Side-chain swaps in a nanobody against a ribonuclease P protein

The nanobody covers a helical surface on the ribonuclease P protein component of an unclassified Desulfotomaculum, where hydrophobic side chains lie among polar and charged ones. All structures and binding effects described here are computed rather than measured.

Target sequence: MSSCFRIIKKNREFRWVFRVGRSVSNSSLVLYIRRNKDSSEKRFGFSVGKKVGKAVVRNRVKRLLKEICRVNKEVFPCGNDYVIIARKSAALENYHTLLDKLFLLLKKNQGGRAAGKASLGKTSLGKT

Starting nanobody (VHH) sequence: EVQLVESGGGLVQAGGSLRLSCVASGIILRLHLIAWYRQPPGNERDWVATIVGELTFYADSVKGRFTVSRDNAKNTLYLQMNSLEPEDTATYYCWDKYNKIWGQGTLVTVSS

Folding the sequences together gives this model.
């Protein structure tokens, strides 16, 4: 029905996802995922901090990440908020590299969900 | 000129298998974002599967039954369809998201 590509803009919403969402990361990106209330909706937030570079570089990286998600929204399951954080090494990466790395994170989350005990076990597999 | 040509469709009984091919010319498939879609009779095109590099993604309705793969030497994308059901009856297309080009489609009919 409605498969909108919606952008998270409010700082409170970003902080909420960071607080309660689960995350996966690689050298270039961090992906936070949180279940949202509307199982038919998905929303995307993009965070590119100053450590990535000057404004021109940050705007380019953010634009690339937005386009990757827009074009490929079908591969992101509905019912979730997704926040993508660019790390420093993203500054030098092109569309295809960012695409590959983001999709690796999405796949890692799916595998982590299938082995959710082990993934959550990062915090609970500690021998404490 | 960029072309995508699907083949391998046909009539198959429920529970059967088919392998579809999408042969590309004018592009290098590995460097493009290519997806399989299908259009059931009287309906809109639905996403089936996407391959990016070595990563594959599937619609929930086909997960576990369909497998997408690519042969880089033949510049060919495959869709292996197992455990076919009548609801899988559709024209199957490959789609190049970068060039916005569809193939002509190949018809799959699954009978009970």
């Amino acid at each position: 029905m409605s498969s909108c590509f919606r952008i998270i803009k409010k700082n409170r919403e970003f902080r909420w996802v960071f607080r309660v969402g689960r995350s996966v990361s690689n050298s270039s990106l961090v992906l936070y995922i949180r279940r949202n209330k509307d199982s038919s909706e998905k929303r995307f937030g993009f965070s590119v901090g100053k450590k990535v570079g000057k404004a021109v570089v940050r705007n380019r990286v953010k634009r690339l990440l937005k386009e990757i998600c827009r074009v490929n929204k079908e591969v992101f399951p509905c019912g979730n908020d997704y926040v993508i954080i660019a790390r420093k090494s993203a500054a030098l990466e092109n569309y295809h590299t960012l695409l590959d790395k983001l999709f690796l994170l999405l796949k890692k989350n799916q595998g982590g969900r299938a082995a959710g005990k082990a993934s959550l076990g990062k915090t609970s597999l500690g021998k404490t | 000129e960029v072309q995508l040509v699907e083949s391998g469709g046909g009539l198959v009984q429920a529970g059967g298998s088919l392998r579809l091919s999408c042969v590309a010319s004018g592009i290098i498939l590995r460097l493009h974002l290519i997806a399989w879609y299908r259009q059931p009779p009287g309906n809109e095109r639905d996403w089936v599967a996407t391959i990016v590099g070595e990563l594959t993604f599937y619609a929930d309705s086909v997960k576990g039954r369909f497998t997408v793969s690519r042969d880089n030497a033949k510049n060919t994308l495959y869709l292996q369809m197992n455990s076919l059901e009548p609801e899988d009856t559709a024209t199957y297309y490959c789609w190049d998201k970068y060039n916005k080009i569809w193939g002509q489609g190949t018809l799959v009919t699954v009978s009970s």

Numbering runs sequentially along each chain and follows no antibody scheme. The binder initially meets the target mainly through its CDR2 and CDR3 loops and its framework residues Tyr37 and Trp47. Each candidate carries one or more swaps in the binder and is compared with the baseline, the best design up to that point.

The first candidate carries Phe57Thr in CDR2, where the phenylalanine rests against target Val75, Phe103, Leu106 and Lys107. Per the model, the swap probably lowers affinity for the target, and it is dropped. No reliable binding pose emerges. A small, polar threonine may be a poor match for this largely hydrophobic patch.

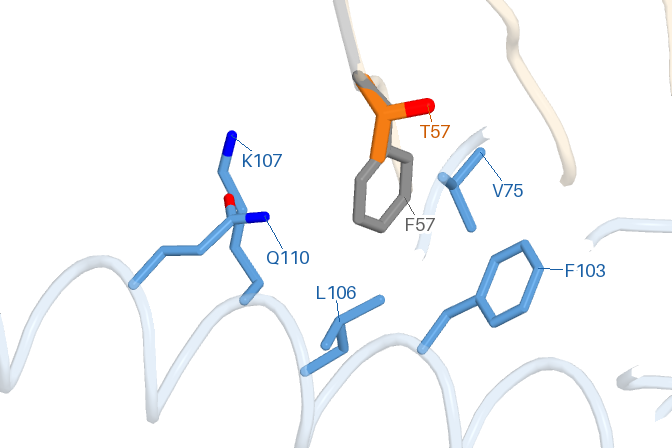
Phe57Thr laid onto the baseline pose, with the old side chain in gray, the new one in orange, and target residues including Val75, Phe103 and Leu106 in blue. Only one of the repeated predictions is pictured each time, with dashes for its possible hydrogen bonds; the discussion ignores those that don't recur across predictions.

Phe57Trp replaces the same ring, together with Lys97Arg and Tyr98Ile in CDR3. Binder Lys97 hydrogen-bonds to target Asn72 and the Val71 backbone and forms a salt bridge with Glu74, while binder Tyr98 touches target Tyr95. According to the structural model, the combination decreases binding, so the baseline stands. The binder cannot be placed with confidence, and no single swap can be blamed.

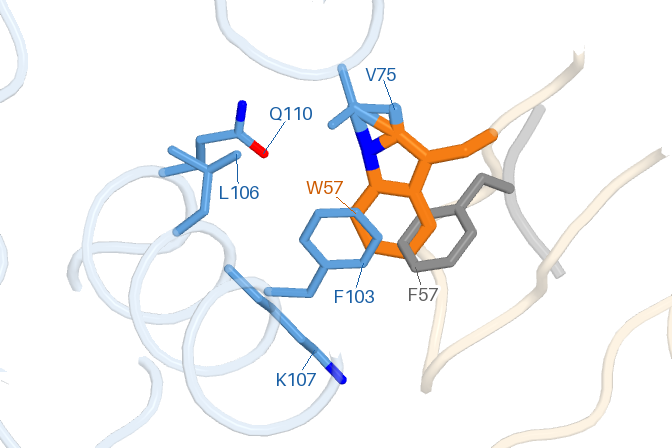
Phe57Trp beside target Val75, Phe103, Leu106, Lys107 and Gln110.

Gly53Arg adds a side chain at a CDR2 position that has no steady contact with the target. Predicted affinity goes up, and this candidate becomes the baseline. The arginine lies against target Asp100 and forms a salt bridge with it. This charge pairing likely outweighs the loss of binder Leu55's contact with target Lys107 and of binder Lys97's hydrogen bond to target Asn72.

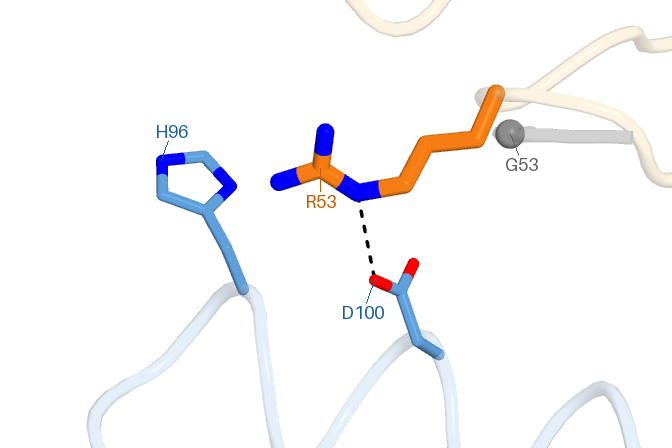
Gly53Arg with target His96 and Asp100.

Phe57Val removes the ring that covers target Val75, Phe103, Leu106 and Lys107. With this swap, the modelled binder appears to bind more tightly, and the valine is carried forward. It touches only target Val75, and the pose shifts. Binder Leu33, Val52 and Arg53 gain contacts with target Asn72, Val75 and Leu99, respectively, while the framework loses its hold on target Glu74. The benefit may come from this overall repositioning.

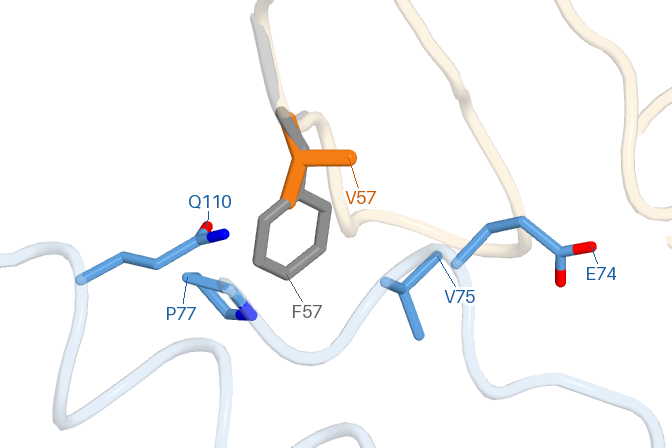
Phe57Val near target Glu74, Val75 and Pro77, with the old binder laid onto the new pose.

Tyr98Trp enlarges a CDR3 residue that now touches target Val71 and hydrogen-bonds to Asn72. Predicted binding worsens sharply, and the tyrosine stays. The model finds no dependable pose. Tryptophan lacks the tyrosine hydroxyl and may be too bulky for the site in this arrangement.

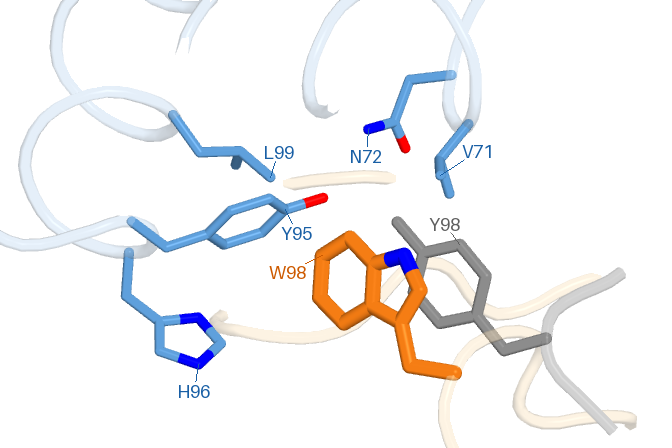
Tyr98Trp among target Val71, Asn72, Tyr95, His96 and Leu99.

Val52Tyr replaces a small CDR2 side chain that sits against target Val75 and Phe103. In a word, the prediction is worse, and the baseline is unchanged. The tyrosine hydrogen-bonds to target Asp100 and still meets Phe103, but neighbouring binder Arg53 loses its packing against target Leu99 and Phe103. That loss may cost more than the new contacts return.

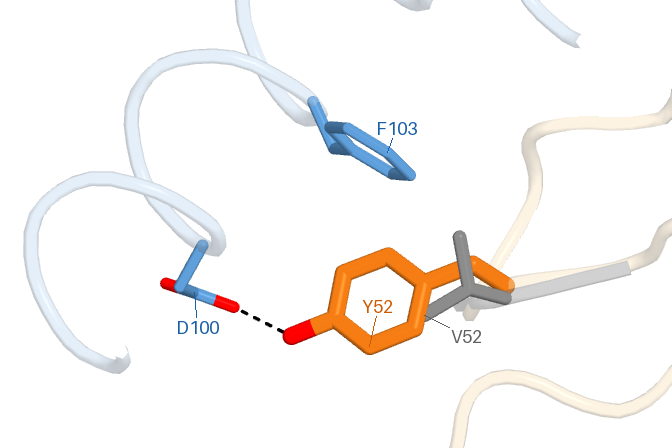
Val52Tyr near target Asp100 and Phe103, with the old binder laid onto the new pose.

Leu33Met alters a CDR1 residue in contact with target Asn72 and Glu74. Per the model, it probably reduces affinity, so leucine is retained. The pose shifts, and methionine keeps only the Asn72 contact. Its flexible chain may support the interface less well than branched leucine does.

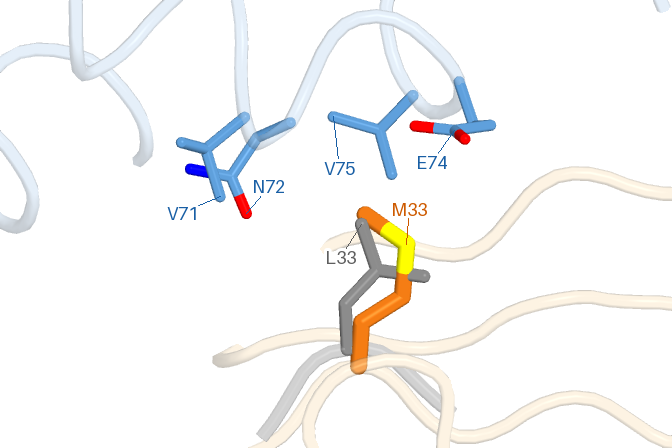
Leu33Met beside target Val71, Asn72, Glu74 and Val75.

Arg53Gly takes away the side chain that pairs with target Asp100 and lies along Leu99 and Phe103. According to the structural model, binding decreases greatly, and arginine stays. No trustworthy pose remains. Together with the earlier gain from adding arginine, this suggests that it anchors CDR2 to the target.

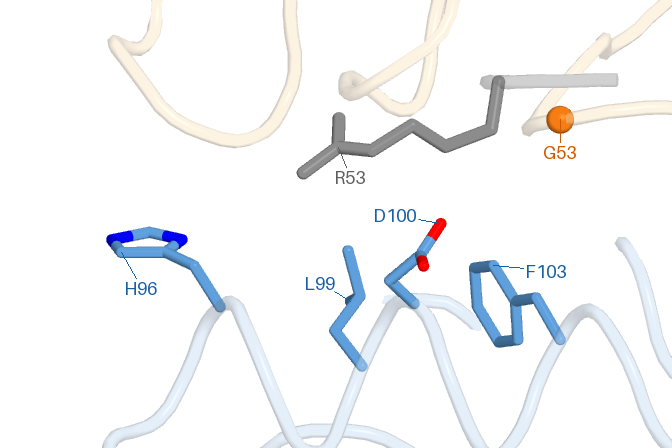
Arg53Gly with target His96, Leu99, Asp100 and Phe103.

The next candidate combines Val52Tyr, Val57Phe and Tyr98Trp. In the baseline, both valines touch target Val75, Val52 also meets target Phe103, and Tyr98 engages target Val71 and Asn72. Predicted affinity goes up, and all three swaps enter the baseline. In a shifted pose, Tyr52 contacts target Leu99 and Phe103 and hydrogen-bonds to Asp100, Phe57 covers target Val75, Phe103 and Leu106, and Trp98 lies against target His96 and Leu99. Binder Tyr37 and Trp47 also regain target Glu74.

Val52Tyr and Tyr98Trp each fare worse alone on the same baseline, and Val57Phe alone would merely undo an earlier gain. The benefit therefore belongs to the combination, perhaps because the shifted pose accommodates rings that fit less well one at a time.

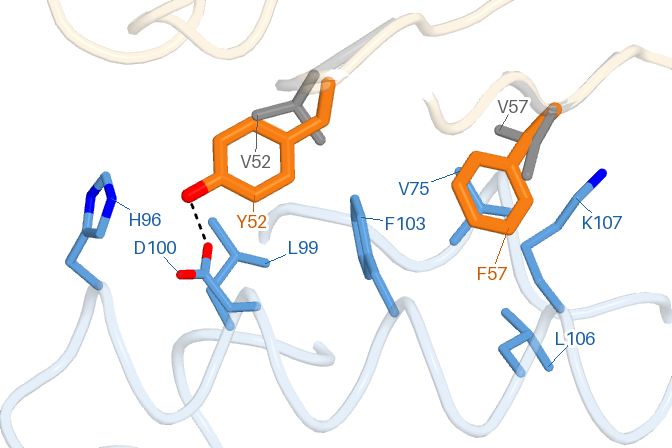
Val52Tyr and Val57Phe near target Val75, Leu99, Asp100 and Phe103, with the old binder laid onto the new pose.

Leu29Ile changes a CDR1 residue with no lasting target contact. With it, the modelled binder appears to bind about as tightly, and the baseline is kept. Isoleucine also makes no steady contact, which likely explains the lack of effect.

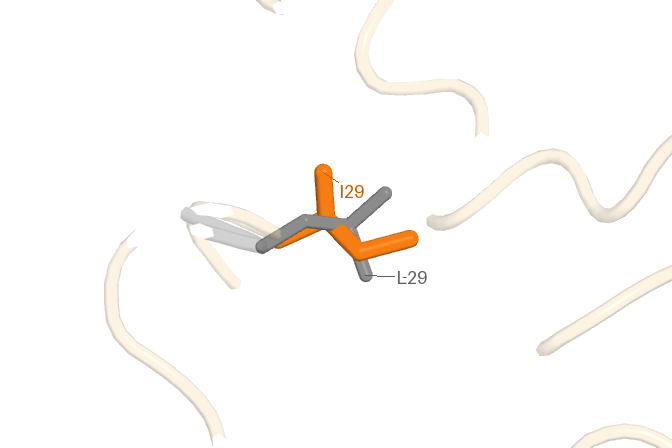
Leu29Ile, with no target residue close enough to be drawn.

Phe57Tyr adds a hydroxyl to the ring lying on target Val75, Phe103 and Leu106. Computed binding worsens, and the swap is set aside. Tyrosine keeps those contacts, reaches target Lys107 and hydrogen-bonds to the Phe103 backbone, so the contacts alone do not explain the decline. One possibility is that the new bond fails to repay the cost of stripping water from the hydroxyl.

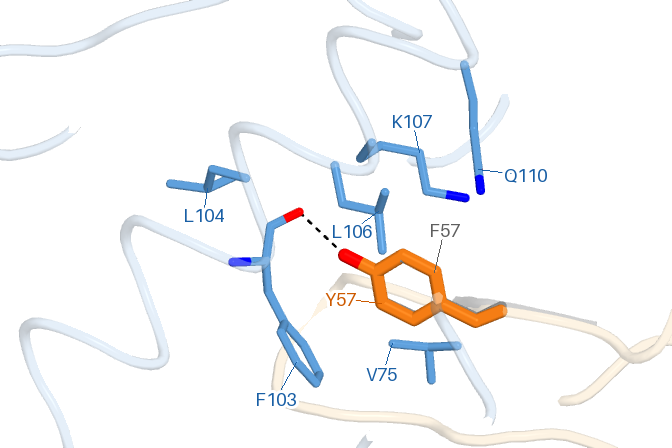
Phe57Tyr among target Val75, Phe103, Leu106 and Lys107.

Leu55Arg puts a charge at a CDR2 position that touches target Phe103, Leu104 and Lys107. The predicted result, in a word, is worse, and leucine remains. Arginine forms a salt bridge with target Asp100 but loses Lys107, and binder Tyr52 loses its hydrogen bond to Asp100. Since binder Arg53 already pairs with that aspartate, another positive charge may add little, particularly near a target lysine.

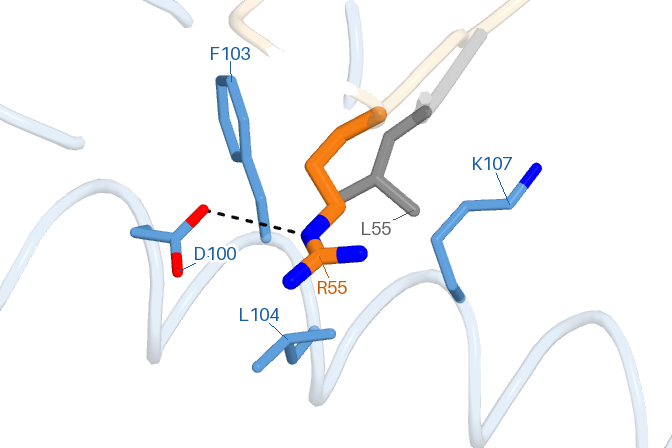
Leu55Arg beside target Asp100, Phe103, Leu104 and Lys107.

Arg53Tyr replaces the binder's salt-bridge partner for target Asp100 with an uncharged ring. Per the model, this probably lowers affinity, and it is not adopted. Tyrosine makes no steady contact with the target, supporting the inference that the position contributes through charge more than bulk.

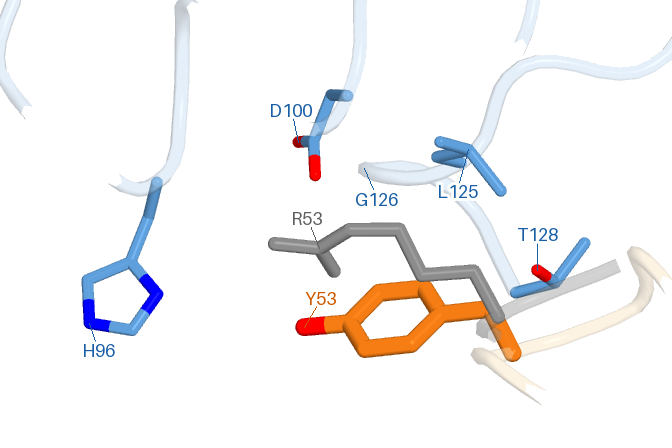
Arg53Tyr with target residues including His96 and Asp100.

Leu55Phe exchanges the leucine against target Phe103, Leu104 and Lys107 for an aromatic residue. According to the structural model, binding increases, and this candidate becomes the baseline. Phenylalanine keeps the same partners, although binder Tyr52 loses its contact and hydrogen bond with target Asp100. The broad, nonpolar ring may cover this stretch of helix better than leucine or arginine does.

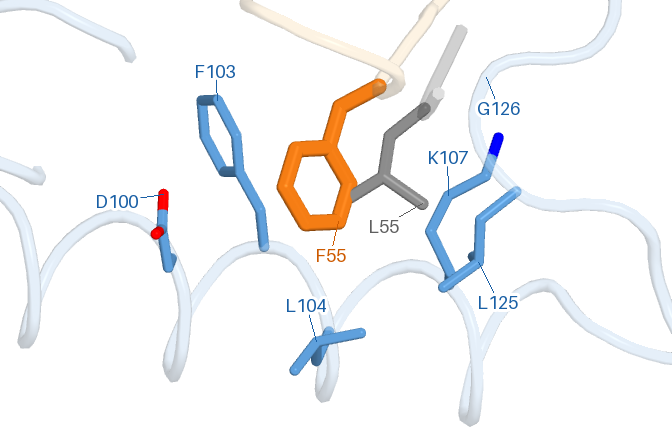
Leu55Phe near target Asp100, Phe103, Leu104 and Lys107.

Thr50Leu, Tyr52Asn and Glu54Asp come together in CDR2. Thr50 only grazes target Val75, Tyr52 rests on target Leu99 and Phe103, and Glu54 has no steady partner. With these swaps, the modelled binder appears to bind far less tightly, and none is kept. Leu50 meets target Val75 and Phe103, while Asn52 trades the ring's packing for a hydrogen bond to target Asp100. Asp54 brings a negative charge close to that same aspartate, and binder Arg53 loses its salt bridge. Repulsion and lost packing are both plausible causes, but their effects cannot be separated.

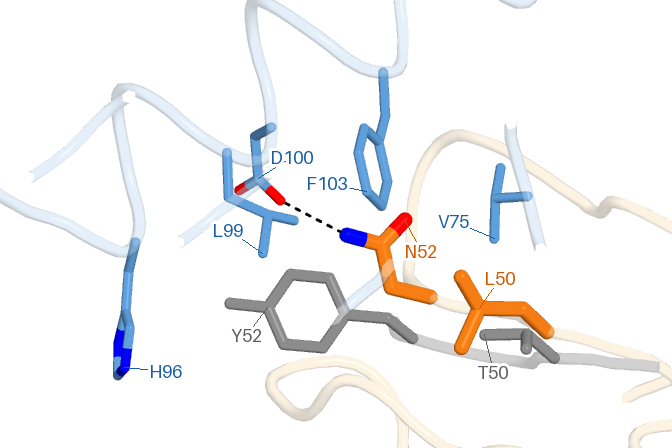
Tyr52Asn and Thr50Leu with target Val75, Leu99, Asp100 and Phe103.

Another candidate combines Tyr52Val, Arg53Tyr and Phe57Met. The two original rings share target Phe103 and between them reach Val75, Leu99, Leu106, Lys107 and Gln110, while the arginine pairs with target Asp100. Predicted binding worsens markedly, and the baseline stands. The model cannot settle on a pose. Arg53Tyr is unfavorable alone on an earlier baseline, and removing both rings may compound the loss.

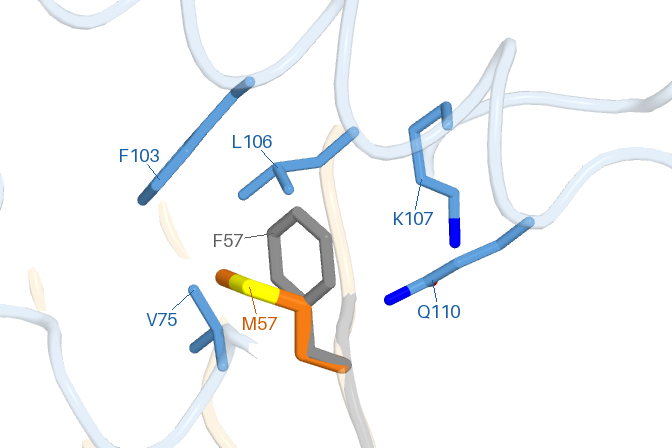
Phe57Met laid onto the baseline pose, near target Val75, Phe103 and Leu106.

Lys97Met removes the charge from a CDR3 residue that touches target Val71, hydrogen-bonds to its backbone and forms a salt bridge with target Glu74. The prediction is best summed up as roughly neutral, and lysine is retained. Methionine keeps only the packing against Val71, and binder Tyr37 loses its hydrogen bond to Glu74. These polar bonds may bring little net benefit, perhaps because water competes for them.

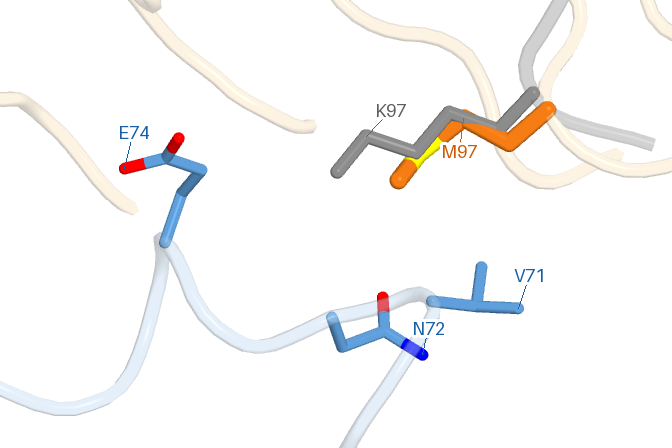
Lys97Met beside target Val71, Asn72 and Glu74.

The best design overall is the Leu55Phe candidate, which differs from the start by Val52Tyr, Gly53Arg, Leu55Phe and Tyr98Trp. It is predicted to bind far better than the starting nanobody, and its interface is modelled with confidence.

Final sequence: EVQLVESGGGLVQAGGSLRLSCVASGIILRLHLIAWYRQPPGNERDWVATIYREFTFYADSVKGRFTVSRDNAKNTLYLQMNSLEPEDTATYYCWDKWNKIWGQGTLVTVSS

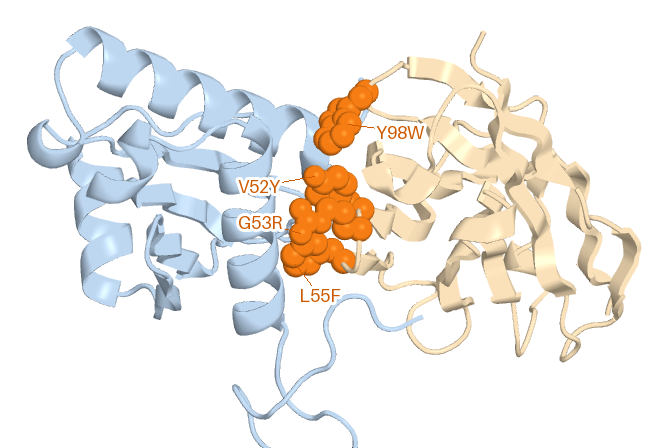
The final complex, with the target in pale blue, the binder in pale orange and the side chains that differ from the start as orange spheres.

The predictions favor a binder that surrounds target Phe103 with hydrophobic side chains, here Leu33, Tyr52, Phe55 and Phe57, and extends that cover with Trp98 over target Tyr95, His96 and Leu99. The rings at binder positions 52, 57 and 98 are favored as a set, since valine does better at 57 when Val52 and Tyr98 accompany Arg53. Arginine at 53, paired with target Asp100, is preferred to both glycine and tyrosine. Binder Tyr37, Trp47 and Lys97 meet target Glu74, and Thr56 makes a backbone hydrogen bond with target Lys107. Of these binder positions only 97 is varied, and it tolerates methionine.

The predictions disfavor threonine or tyrosine at binder position 57 and arginine at 55, and they suggest caution with acidic side chains close to target Asp100. An added hydrogen bond or salt bridge is no assurance of better predicted binding. What this surface most appears to reward is aromatic packing around its Phe103, with a single arginine reaching its Asp100.